Scientist: The target is nuclear transport factor 2 from a ciliate (Ciliophora), and the binder is an antibody Fv.

Target sequence: MADFNSVGLQFVQYYYNQFQVNRAELTNLFTDQSMLSFEGEHFRGTQQIIQKFQSLGMQKISHQIVTHDVQPSSTPGGIIIFVTGLLKMDEDAPMKFTQVFHLNQTPSGSYYVHNTVFRLNLG

Starting heavy and light chains, each numbered sequentially from its first residue: VH: QVQLVQSGAEVKKPGSSVKVSCKASGGTFKSMQLSWVRQAPGQGLEWMGGIIIALGITNYAQKFQGRVTITADESTSTAYMELSSLRSEDTAVYYCARNIPRLPNLALDVWGQGTTVTVSS VL: QSVLTQPPSVSEAPRQRVTISCSGSSSNIGSNDVNWYQQLPGKAPKLLIYYNDDRPSGVSDRFSGSKSGTSASLAISGLQSEDEADYYCAAWDNSLLEGVFGGGTQLTVL

Predicted starting complex, target first:
């Protein structure tokens, strides 16, 4: 059986590392049907999603993952990932965040992001 | 225990290609990350590239970009590295190795036995 | 020229302690963890130290790693003839977006 915990951890590490050092590479994780919610705004498809990530500018962004939970979803091979952590922009104080991913699997077995929801934990 | 077993030695002419296989056993192949590292005679280790199998994502060192292709076949639990347009300086031992699945991706805890590739006319 | 710089060779007497240095930059050792490999003659490399100072199961506590700034060090105490090998440091480089190795250090136990 697939090790959902190992796959989920690998995805989380890859995603946030690329977000920090090479955001353009994240295009390979999305499809035209993918959806991002970012602080309540919705973006659909690879183009809109990557444009949103690029709009955050040249700020130094770092993530510290505090917890992650991984579960198989009801779709065959699908994985739900729940992340909590700290987000730091430049030299600002860290802010708590939560992010959810729903990964689906192609017939060839590769994973991609079908849904992701990002929120700062402000109250 | 995870083991990586590589294909046998090869002798190639300049300008040709070589494709080295790396068969994994004793683990869940889909969940692996693999790197390819080479070592020319009397020289040090050189990272060529890697693959995150579950995600289908490859990354290549700039020196090899355009000449190297790394693939994986889940049905046979086998990864491949193909190096094209071979030159005499590509004579080396080529290793596959498993990354520990945490950042950074250079903690290589299981190594194949190596495949000697000799490029000569 | 290797991205990470190591001395080409070091030597020390049995039962003594030796250190092997590894010098890098802010884009590699300064930002990412250092791993160390031992390569016995004619053998594949073996992971000796990962994440700066962690040892895999089966690696003696005579081996230790440390990191400060953009430099790292591998220390070997209680030297034995079996420790004669080549030693490599390695790290990810955020600028090159690739893995980098040191040029290797040949250890001789005299």
């Amino acid at each position: 059986m697939a090790d959902f915990n190992s796959v989920g951890l690998q995805f989380v590490q890859y995603y946030y590392n690329q977000f920090q050092v090479n955001r353009a590479e994240l295009t390979n994780l999305f499809t035209d049907q993918s959806m991002l919610s970012f602080e309540g705004e919705h973006f659909r498809g690879t183009q809109q999603i990557i444009q949103k990530f690029q709009s955050l500018g040249m700020q130094k962004i770092s993530h510290q993952i505090v917890t992650h939970d991984v579960q198989p979803s009801s779709t065959p091979g699908g994985i739900i990932i729940f992340v909590t952590g700290l987000l730091k922009m430049d030299e600002d104080a860290p802010m708590k965040f939560t992010q959810v991913f729903h990964l689906n699997q192609t017939p060839s077995g590769s994973y991609y992001v079908h849904n992701t929801v990002f929120r700062l934990n402000l109250g | 225990q995870v083991q990586l077993v590589q294909s046998g030695a090869e002798v190639k002419k300049p300008g040709s290609s070589v494709k080295v296989s790396c068969k994994a056993s004793g683990g869940t192949f889909k969940s692996m990350q693999l790197s390819w590292v080479r070592q020319a005679p009397g020289q040090g280790l050189e990272w060529m590239g890697g693959i995150i199998i579950a995600l289908g994502i490859t990354n290549y060192a700039q020196k090899f970009q355009g000449r190297v292709t790394i693939t994986a076949d889940e049905s046979t639990s086998t990864a491949y590295m193909e190096l094209s347009s071979l030159r005499s300086e590509d004579t080396a031992v080529y290793y596959c190795a498993r990354n520990i699945p945490r950042l950074p991706n250079l903690a290589l805890d299981v190594w194949g036995q190596g495949t000697t590739v000799t490029v000569s006319s | 020229q290797s991205v990470l710089t190591q001395p080409p060779s070091v030597s020390e007497a049995p039962r003594q302690r030796v250190t092997i240095s590894c010098s890098g930059s802010s884009s590699n050792i300064g930002s990412n963890d250092v791993n160390w490999y031992q390569q016995l003659p004619g053998k594949a490399p073996k992971l000796l130290i990962y994440y700066n100072d962690d040892r895999p199961s089966g690696v003696s506590d005579r081996f230790s790693g440390s990191k400060s700034g953009t430099s790292a060090s591998l220390a070997i105490s209680g030297l034995q003839s079996e420790d004669e090998a080549d030693y490599y440091c390695a790290a990810w480089d955020n600028s090159l977006l690739e893995g980098v190795f040191g040029g290797g250090t040949q250890l001789t136990v005299l």

Colleague: Every structure and every outcome here is computed; they are reasonable guesses from a model, and none has been measured.

Scientist: The first variant carries one edit, heavy-chain Leu55 to Lys, in CDR-H2. How does it fare against the starting design?

Colleague: It is predicted to diminish binding by a large margin, so the starting design remains the working design. Heavy-chain Leu55 packs against the target's Phe11 and Tyr14, two aromatic residues on a helix. The model finds no reliable placement for the variant, so there are no new contacts to read. A likely reason is that lysine brings a positive charge to a spot that suits a greasy side chain.

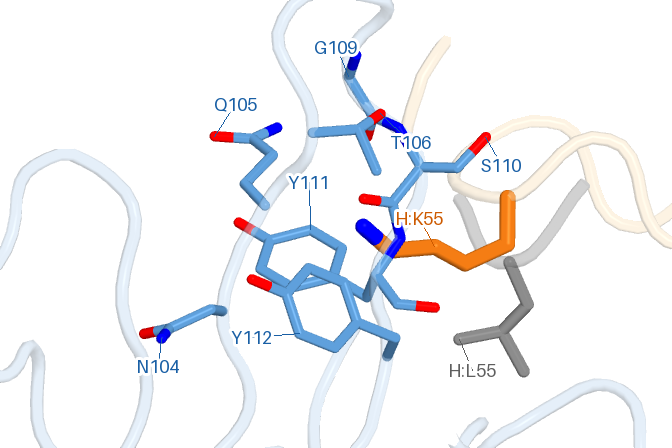
Heavy-chain Leu55 to Lys laid onto the starting design's pose, with the old side chain in gray, the new one in orange and target residues including Gly109, Ser110 and Tyr111 in blue. These views use one predicted model apiece and draw its polar contacts as dashes; a bond that most other predictions lack is treated as absent in the text.

Scientist: Next is heavy-chain Gln33 to Ile, in CDR-H1. What does the calculation say?

Colleague: The edit is disfavored by the calculation, and the working design stands. Heavy-chain Gln33 both hydrogen-bonds to the target's Gln10 and packs on it. Glutamine facing glutamine is a good polar match. Isoleucine's side chain can't hydrogen-bond, which probably explains the loss, though the variant's own pose is too uncertain to confirm it.

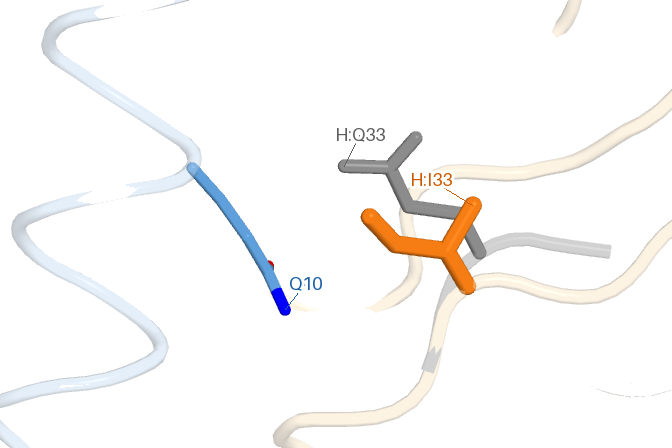
Heavy-chain Gln33 to Ile beside the target's Gln10.

Scientist: Then heavy-chain Ala54 to Leu, back in CDR-H2?

Colleague: Predicted affinity is far lower, and the edit is dropped. Heavy-chain Ala54 rests on the target's Val7, while its backbone pairs with the backbone of the target's Tyr111. Leucine is just as greasy but much larger, so crowding is the natural suspicion. No trustworthy pose emerges to show what replaces those contacts.

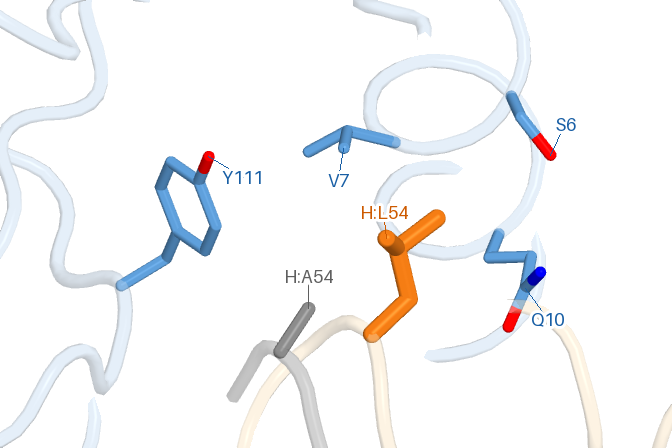
Heavy-chain Ala54 to Leu, with the target's Ser6, Val7, Gln10 and Tyr111.

Scientist: Heavy-chain Leu55 comes up again, this time as Leu55 to Arg. Does arginine behave differently from lysine there?

Colleague: No, it is predicted to destabilize the complex, again by a large margin. The leucine contacts at stake are the same, with the target's Phe11 and Tyr14, and again the binding pose is left unresolved. Both positively charged replacements fare badly, which fits a site that prefers an uncharged, greasy side chain.

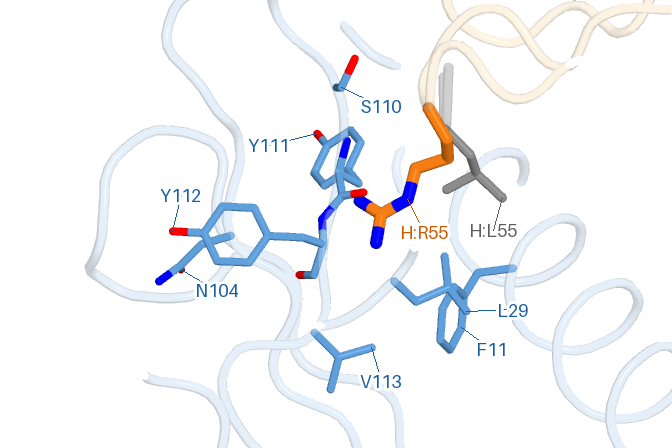
Heavy-chain Leu55 to Arg laid onto the working design's pose, near the target's Phe11, Ser110 and Tyr111.

Scientist: The next variant has two edits, heavy-chain Thr28 to Ile in CDR-H1 and heavy-chain Ile52 to Asp in CDR-H2. What happens?

Colleague: Together they are predicted to be strongly deleterious, so neither is kept. Heavy-chain Thr28 only grazes the target's Met1, whereas heavy-chain Ile52 packs on the target's Tyr14. Swapping a greasy residue for a negative charge beside that ring is the more suspicious change. Still, the edits arrive as a pair, without a dependable pose, so the blame can't be divided.

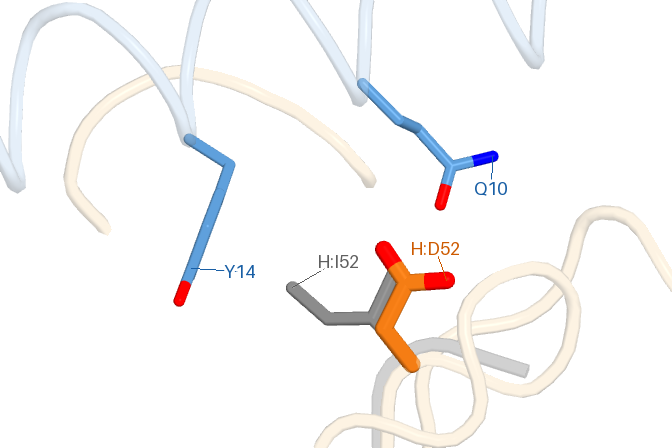
Heavy-chain Ile52 to Asp laid onto the working design's pose, with the target's Gln10 and Tyr14.

Scientist: Now CDR-H3, with heavy-chain Pro101 to Tyr?

Colleague: The calculation disfavors it heavily, and proline stays. Heavy-chain Pro101 packs on the target's Gln10. Tyrosine is often useful in antibody loops, but it is much bulkier than proline, and this contact may not have room for it. That remains a guess, since the variant's placement is unclear.

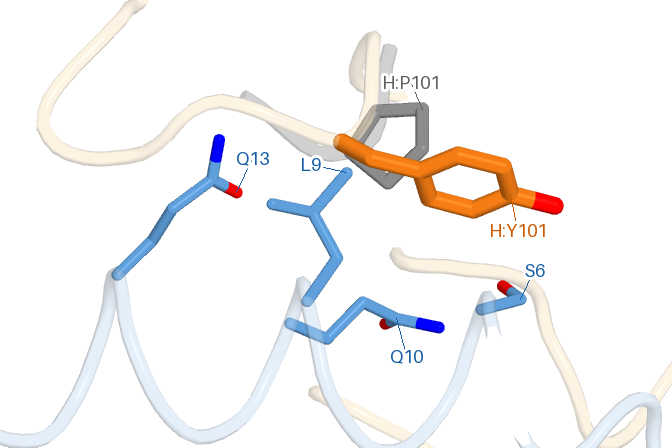
Heavy-chain Pro101 to Tyr, with the target's Ser6, Leu9, Gln10 and Gln13.

Scientist: On the other chain, what does light-chain Asn94 to Ser do, in CDR-L3?

Colleague: Predicted affinity is lower, though the drop is not among the largest, and asparagine is retained. Light-chain Asn94 has only a marginal contact with the target's Val21. Serine is smaller and also polar, so the contacts don't really explain the result, and the model gives no firm pose for the variant.

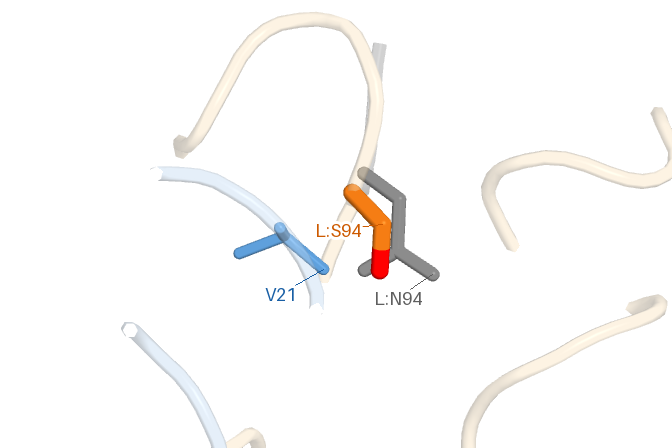
Light-chain Asn94 to Ser beside the target's Val21.

Scientist: Back to CDR-H2, with heavy-chain Ile57 to Trp. Does a large aromatic suit the target's Tyr14?

Colleague: It is predicted to diminish binding greatly, so isoleucine stays in the working design. Heavy-chain Ile57 already packs on the target's Tyr14. Tryptophan could in principle stack on a tyrosine, but it is far larger than isoleucine, and its size is the likelier problem. The model doesn't commit to a position for this variant either.

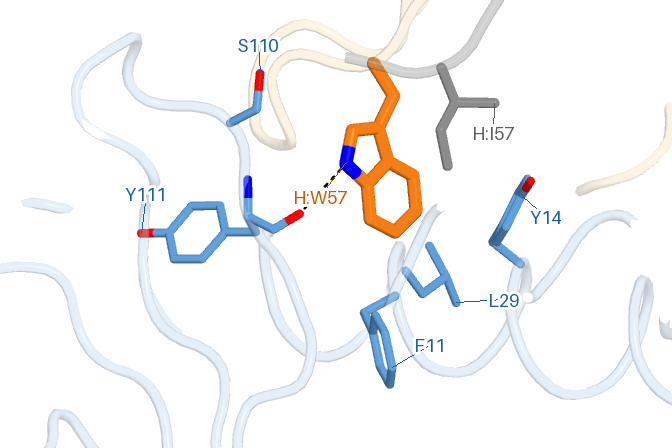
Heavy-chain Ile57 to Trp, with target residues including Phe11, Tyr14 and Leu29.

Scientist: Another pair follows: heavy-chain Ile52 to Asp together with heavy-chain Ile57 to Met. How do they do?

Colleague: The pair is predicted to destabilize the complex badly, and both edits are discarded. In the working design, the two isoleucines both pack on the target's Tyr14. Aspartate puts a charge where one of them sits, which may be the greater harm, as methionine at least stays greasy. With no settled pose and no variant separating the two, that is only an inference.

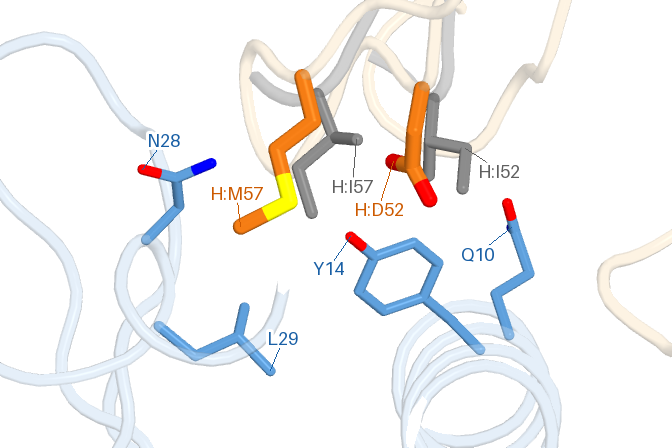
Heavy-chain Ile52 to Asp and Ile57 to Met laid onto the working design's pose, near the target's Gln10, Tyr14 and Leu29.

Scientist: In CDR-H3, heavy-chain Leu103 to Val takes off a single carbon. Does that matter?

Colleague: It is predicted to boost binding, and Val103 joins the working design. Heavy-chain Leu103 has only a glancing contact with the target's Gln13. In the variant, Val103 packs on both Gln13 and Tyr14 of the target, and its backbone hydrogen-bonds to Gln13. The shorter side chain may let the loop settle closer.

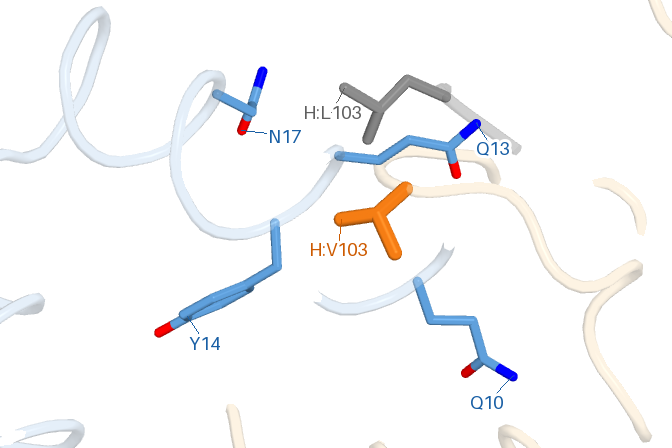
Heavy-chain Leu103 to Val, with the target's Gln10, Gln13, Tyr14 and Asn17.

Scientist: With Val103 in place, the next variant combines heavy-chain Ser31 to Leu in CDR-H1 with light-chain Asn94 to Leu in CDR-L3. What is the outcome?

Colleague: Predicted affinity is far lower, and neither edit is carried forward. Heavy-chain Leu31 keeps the backbone hydrogen bond to the target's Gln10 and adds packing on Asp3 and Ser6. Light-chain Leu94 touches Val21, just as Asn94 does. Elsewhere, though, heavy-chain Lys30 loses its hydrogen bond to the backbone of Gly109, Gln33 loses its packing on Gln10, and Val103 loses its backbone bond to Gln13. Those losses probably outweigh the gains, but the two edits can't be judged separately.

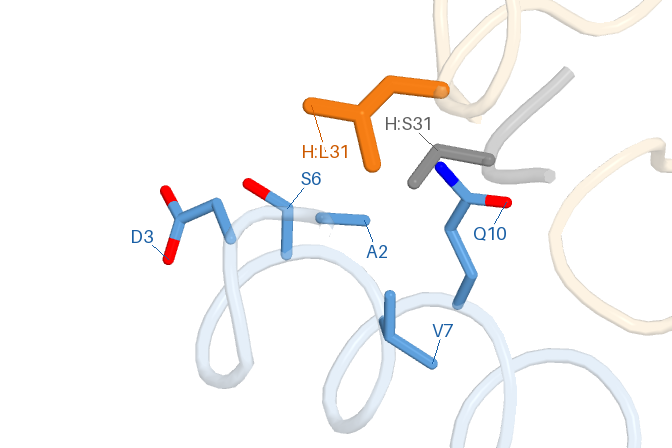
Heavy-chain Ser31 to Leu, with target residues including Asp3, Ser6 and Gln10.

Scientist: Heavy-chain Ala54 returns, now as Ala54 to Ile. How does this one compare?

Colleague: The calculation disfavors it, less severely than it does leucine, and alanine stays. Here the contacts can be read. Ile54 still packs on the target's Val7, but the backbone pairing with Tyr111 is gone, and so is the hydrogen bond from heavy-chain Lys30 to the backbone of Gly109. The extra bulk probably pushes the loop away from that strand.

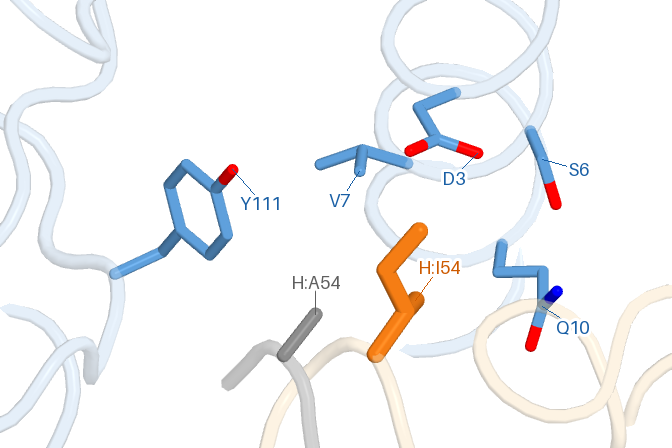
Heavy-chain Ala54 to Ile, with target residues including Val7, Gln10 and Tyr111.

Scientist: And heavy-chain Val103 to Met, at the position that has just changed?

Colleague: It is predicted to be deleterious, so Val103 is kept. Met103 holds on to the packing with the target's Gln13 and Tyr14 and even reaches Asn17, but the backbone hydrogen bond to Gln13 disappears. Leucine and methionine, both longer than valine, each rank below it, so a short side chain seems to suit this spot.

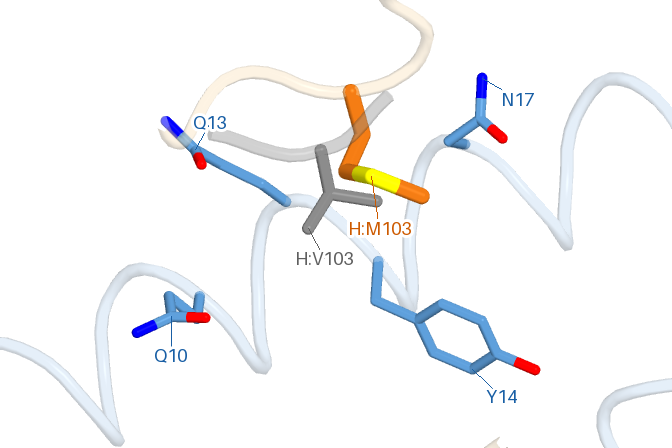
Heavy-chain Val103 to Met, with the target's Gln10, Gln13, Tyr14 and Asn17.

Scientist: Heavy-chain Ser31 is edited alone this time, Ser31 to Asp. What changes?

Colleague: The complex is predicted to be much less stable, and serine remains. Asp31 gains a hydrogen bond to the target's Ser6 but gives up the backbone bond to Gln10. Heavy-chain Leu55 and Gly56 pick up new contacts with Gln10, Ser110 and Tyr111, while Lys30 loses Gly109, Gln33 loses its packing on Gln10 and Ile52 loses Tyr14. On balance, the new bonds don't seem to repay the lost ones.

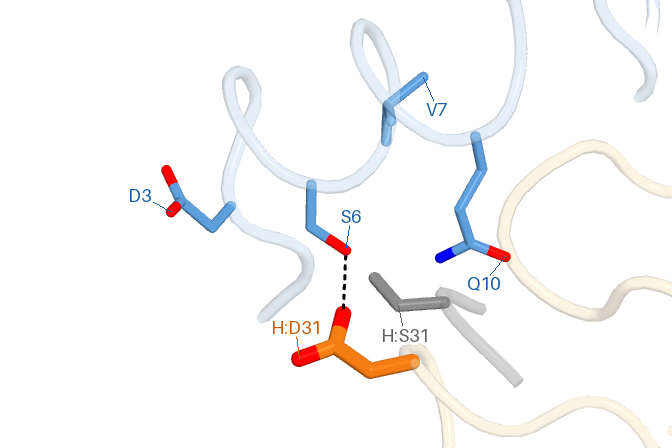
Heavy-chain Ser31 to Asp, with the target's Asp3, Ser6, Val7 and Gln10.

Scientist: Two neighbors in CDR-H2 change together next, heavy-chain Gly56 to Thr and heavy-chain Ile57 to Ala. Do they help or hurt?

Colleague: The pair is favored by the calculation, and both edits enter the working design. Heavy-chain Gly56 has only a slight contact with the target's Ser110, while Thr56 hydrogen-bonds to it. Ala57, though much smaller than isoleucine, still packs on the target's Tyr14. Either edit could be responsible, so neither gets the credit yet.

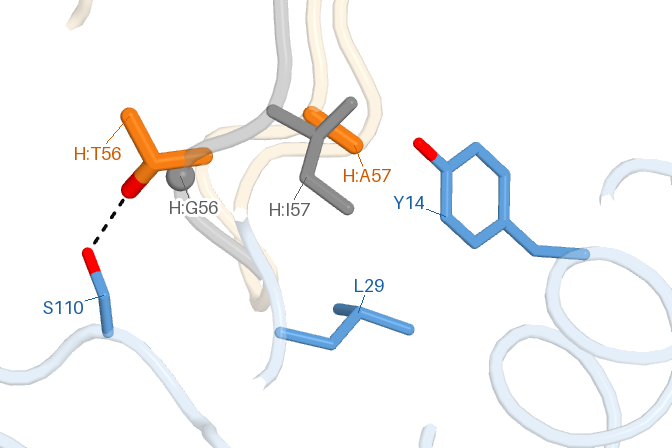
Heavy-chain Gly56 to Thr and Ile57 to Ala, with the target's Tyr14, Leu29 and Ser110.

Scientist: The following variant also has two CDR-H2 edits, heavy-chain Ala54 to Gln and heavy-chain Thr58 to Arg. What is predicted?

Colleague: A large loss of binding, so both are left out. Heavy-chain Ala54 has its usual contacts with the target's Val7 and Tyr111, and Thr58 just brushes Glu25. Arginine could attract that glutamate, but any such benefit doesn't rescue the pair. Glutamine's size at position 54 is a plausible culprit, though the edits are untested apart and the pose is unresolved.

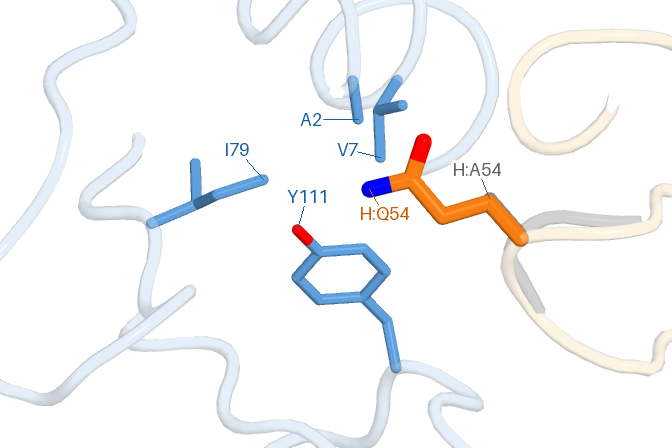
Heavy-chain Ala54 to Gln laid onto the working design's pose, with the target's Ala2, Val7, Ile79 and Tyr111.

Scientist: Now heavy-chain Thr56 to Gly, which reverses one of the carried edits. Is the hydrogen bond to the target's Ser110 missed?

Colleague: Apparently not: the edit is predicted to be beneficial, and Gly56 returns to the working design. The bond to Ser110 is lost, leaving only a faint contact, so the contacts don't explain the gain. The result does clarify the earlier pair. With glycine back, Ala57 is the only difference from the design that preceded that pair, and the prediction has improved at each step, so Ala57 is favored in its own right.

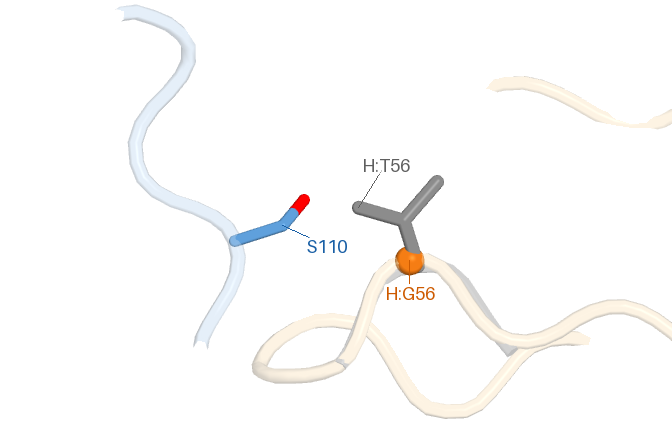
Heavy-chain Thr56 to Gly beside the target's Ser110.

Scientist: Which design is best overall, then?

Colleague: The one just reached. It differs from the start by two heavy-chain edits, Leu103 to Val and Ile57 to Ala, and its predicted affinity is far higher than the starting design's.

Best design, heavy and light chains: VH: QVQLVQSGAEVKKPGSSVKVSCKASGGTFKSMQLSWVRQAPGQGLEWMGGIIIALGATNYAQKFQGRVTITADESTSTAYMELSSLRSEDTAVYYCARNIPRVPNLALDVWGQGTTVTVSS VL: QSVLTQPPSVSEAPRQRVTISCSGSSSNIGSNDVNWYQQLPGKAPKLLIYYNDDRPSGVSDRFSGSKSGTSASLAISGLQSEDEADYYCAAWDNSLLEGVFGGGTQLTVL

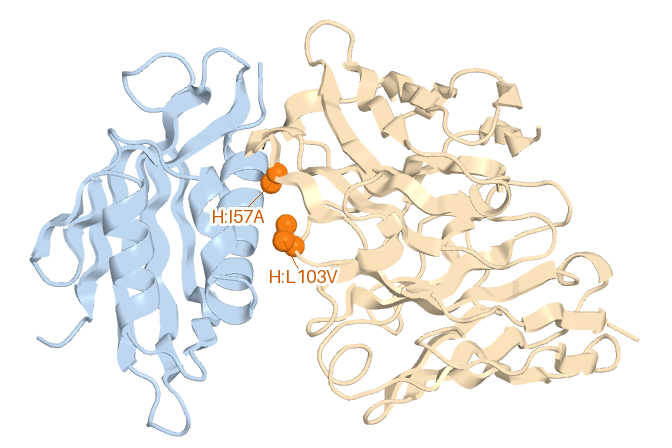
The whole final complex, with the target in pale blue, the binder in pale orange and the side chains that differ from the start as orange spheres.

Scientist: What does this target want from a binder?

Colleague: The predictions favor a heavy-chain surface that is greasy at its center, polar around it and compact throughout. In CDR-H2, Leu55 sits on the target's Phe11 and Tyr14, and both positive replacements there fare very badly. Ile52 also packs on Tyr14; aspartate appears there only in poorly ranked pairs, so avoiding a charge is sensible but not proven.

Small residues matter just as much. Position 54 favors alanine, which fits against Val7 while its backbone pairs with Tyr111; leucine and isoleucine both rank lower, and glutamine does too, though only alongside another edit. At position 57, alanine is preferred to isoleucine, and tryptophan does very poorly. Glycine is preferred to threonine at 56, even at the cost of a hydrogen bond.

In CDR-H1, Gln33 provides a polar match for the target's Gln10, and Lys30 reaches the backbone of Gly109. Ser31 is best left alone: aspartate is strongly disfavored, and leucine fails in a pair. In CDR-H3, position 103 wants a short, greasy valine, and Pro101 should not become a bulky tyrosine.

The light chain contributes less, mainly through Leu97 against Val21 and Asn22. Asn94 is still worth keeping, though its contacts don't show why.

The broader lesson is to judge an edit by the whole interface. Several variants gain a contact at the edited residue and still rank lower, often while contacts elsewhere are lost.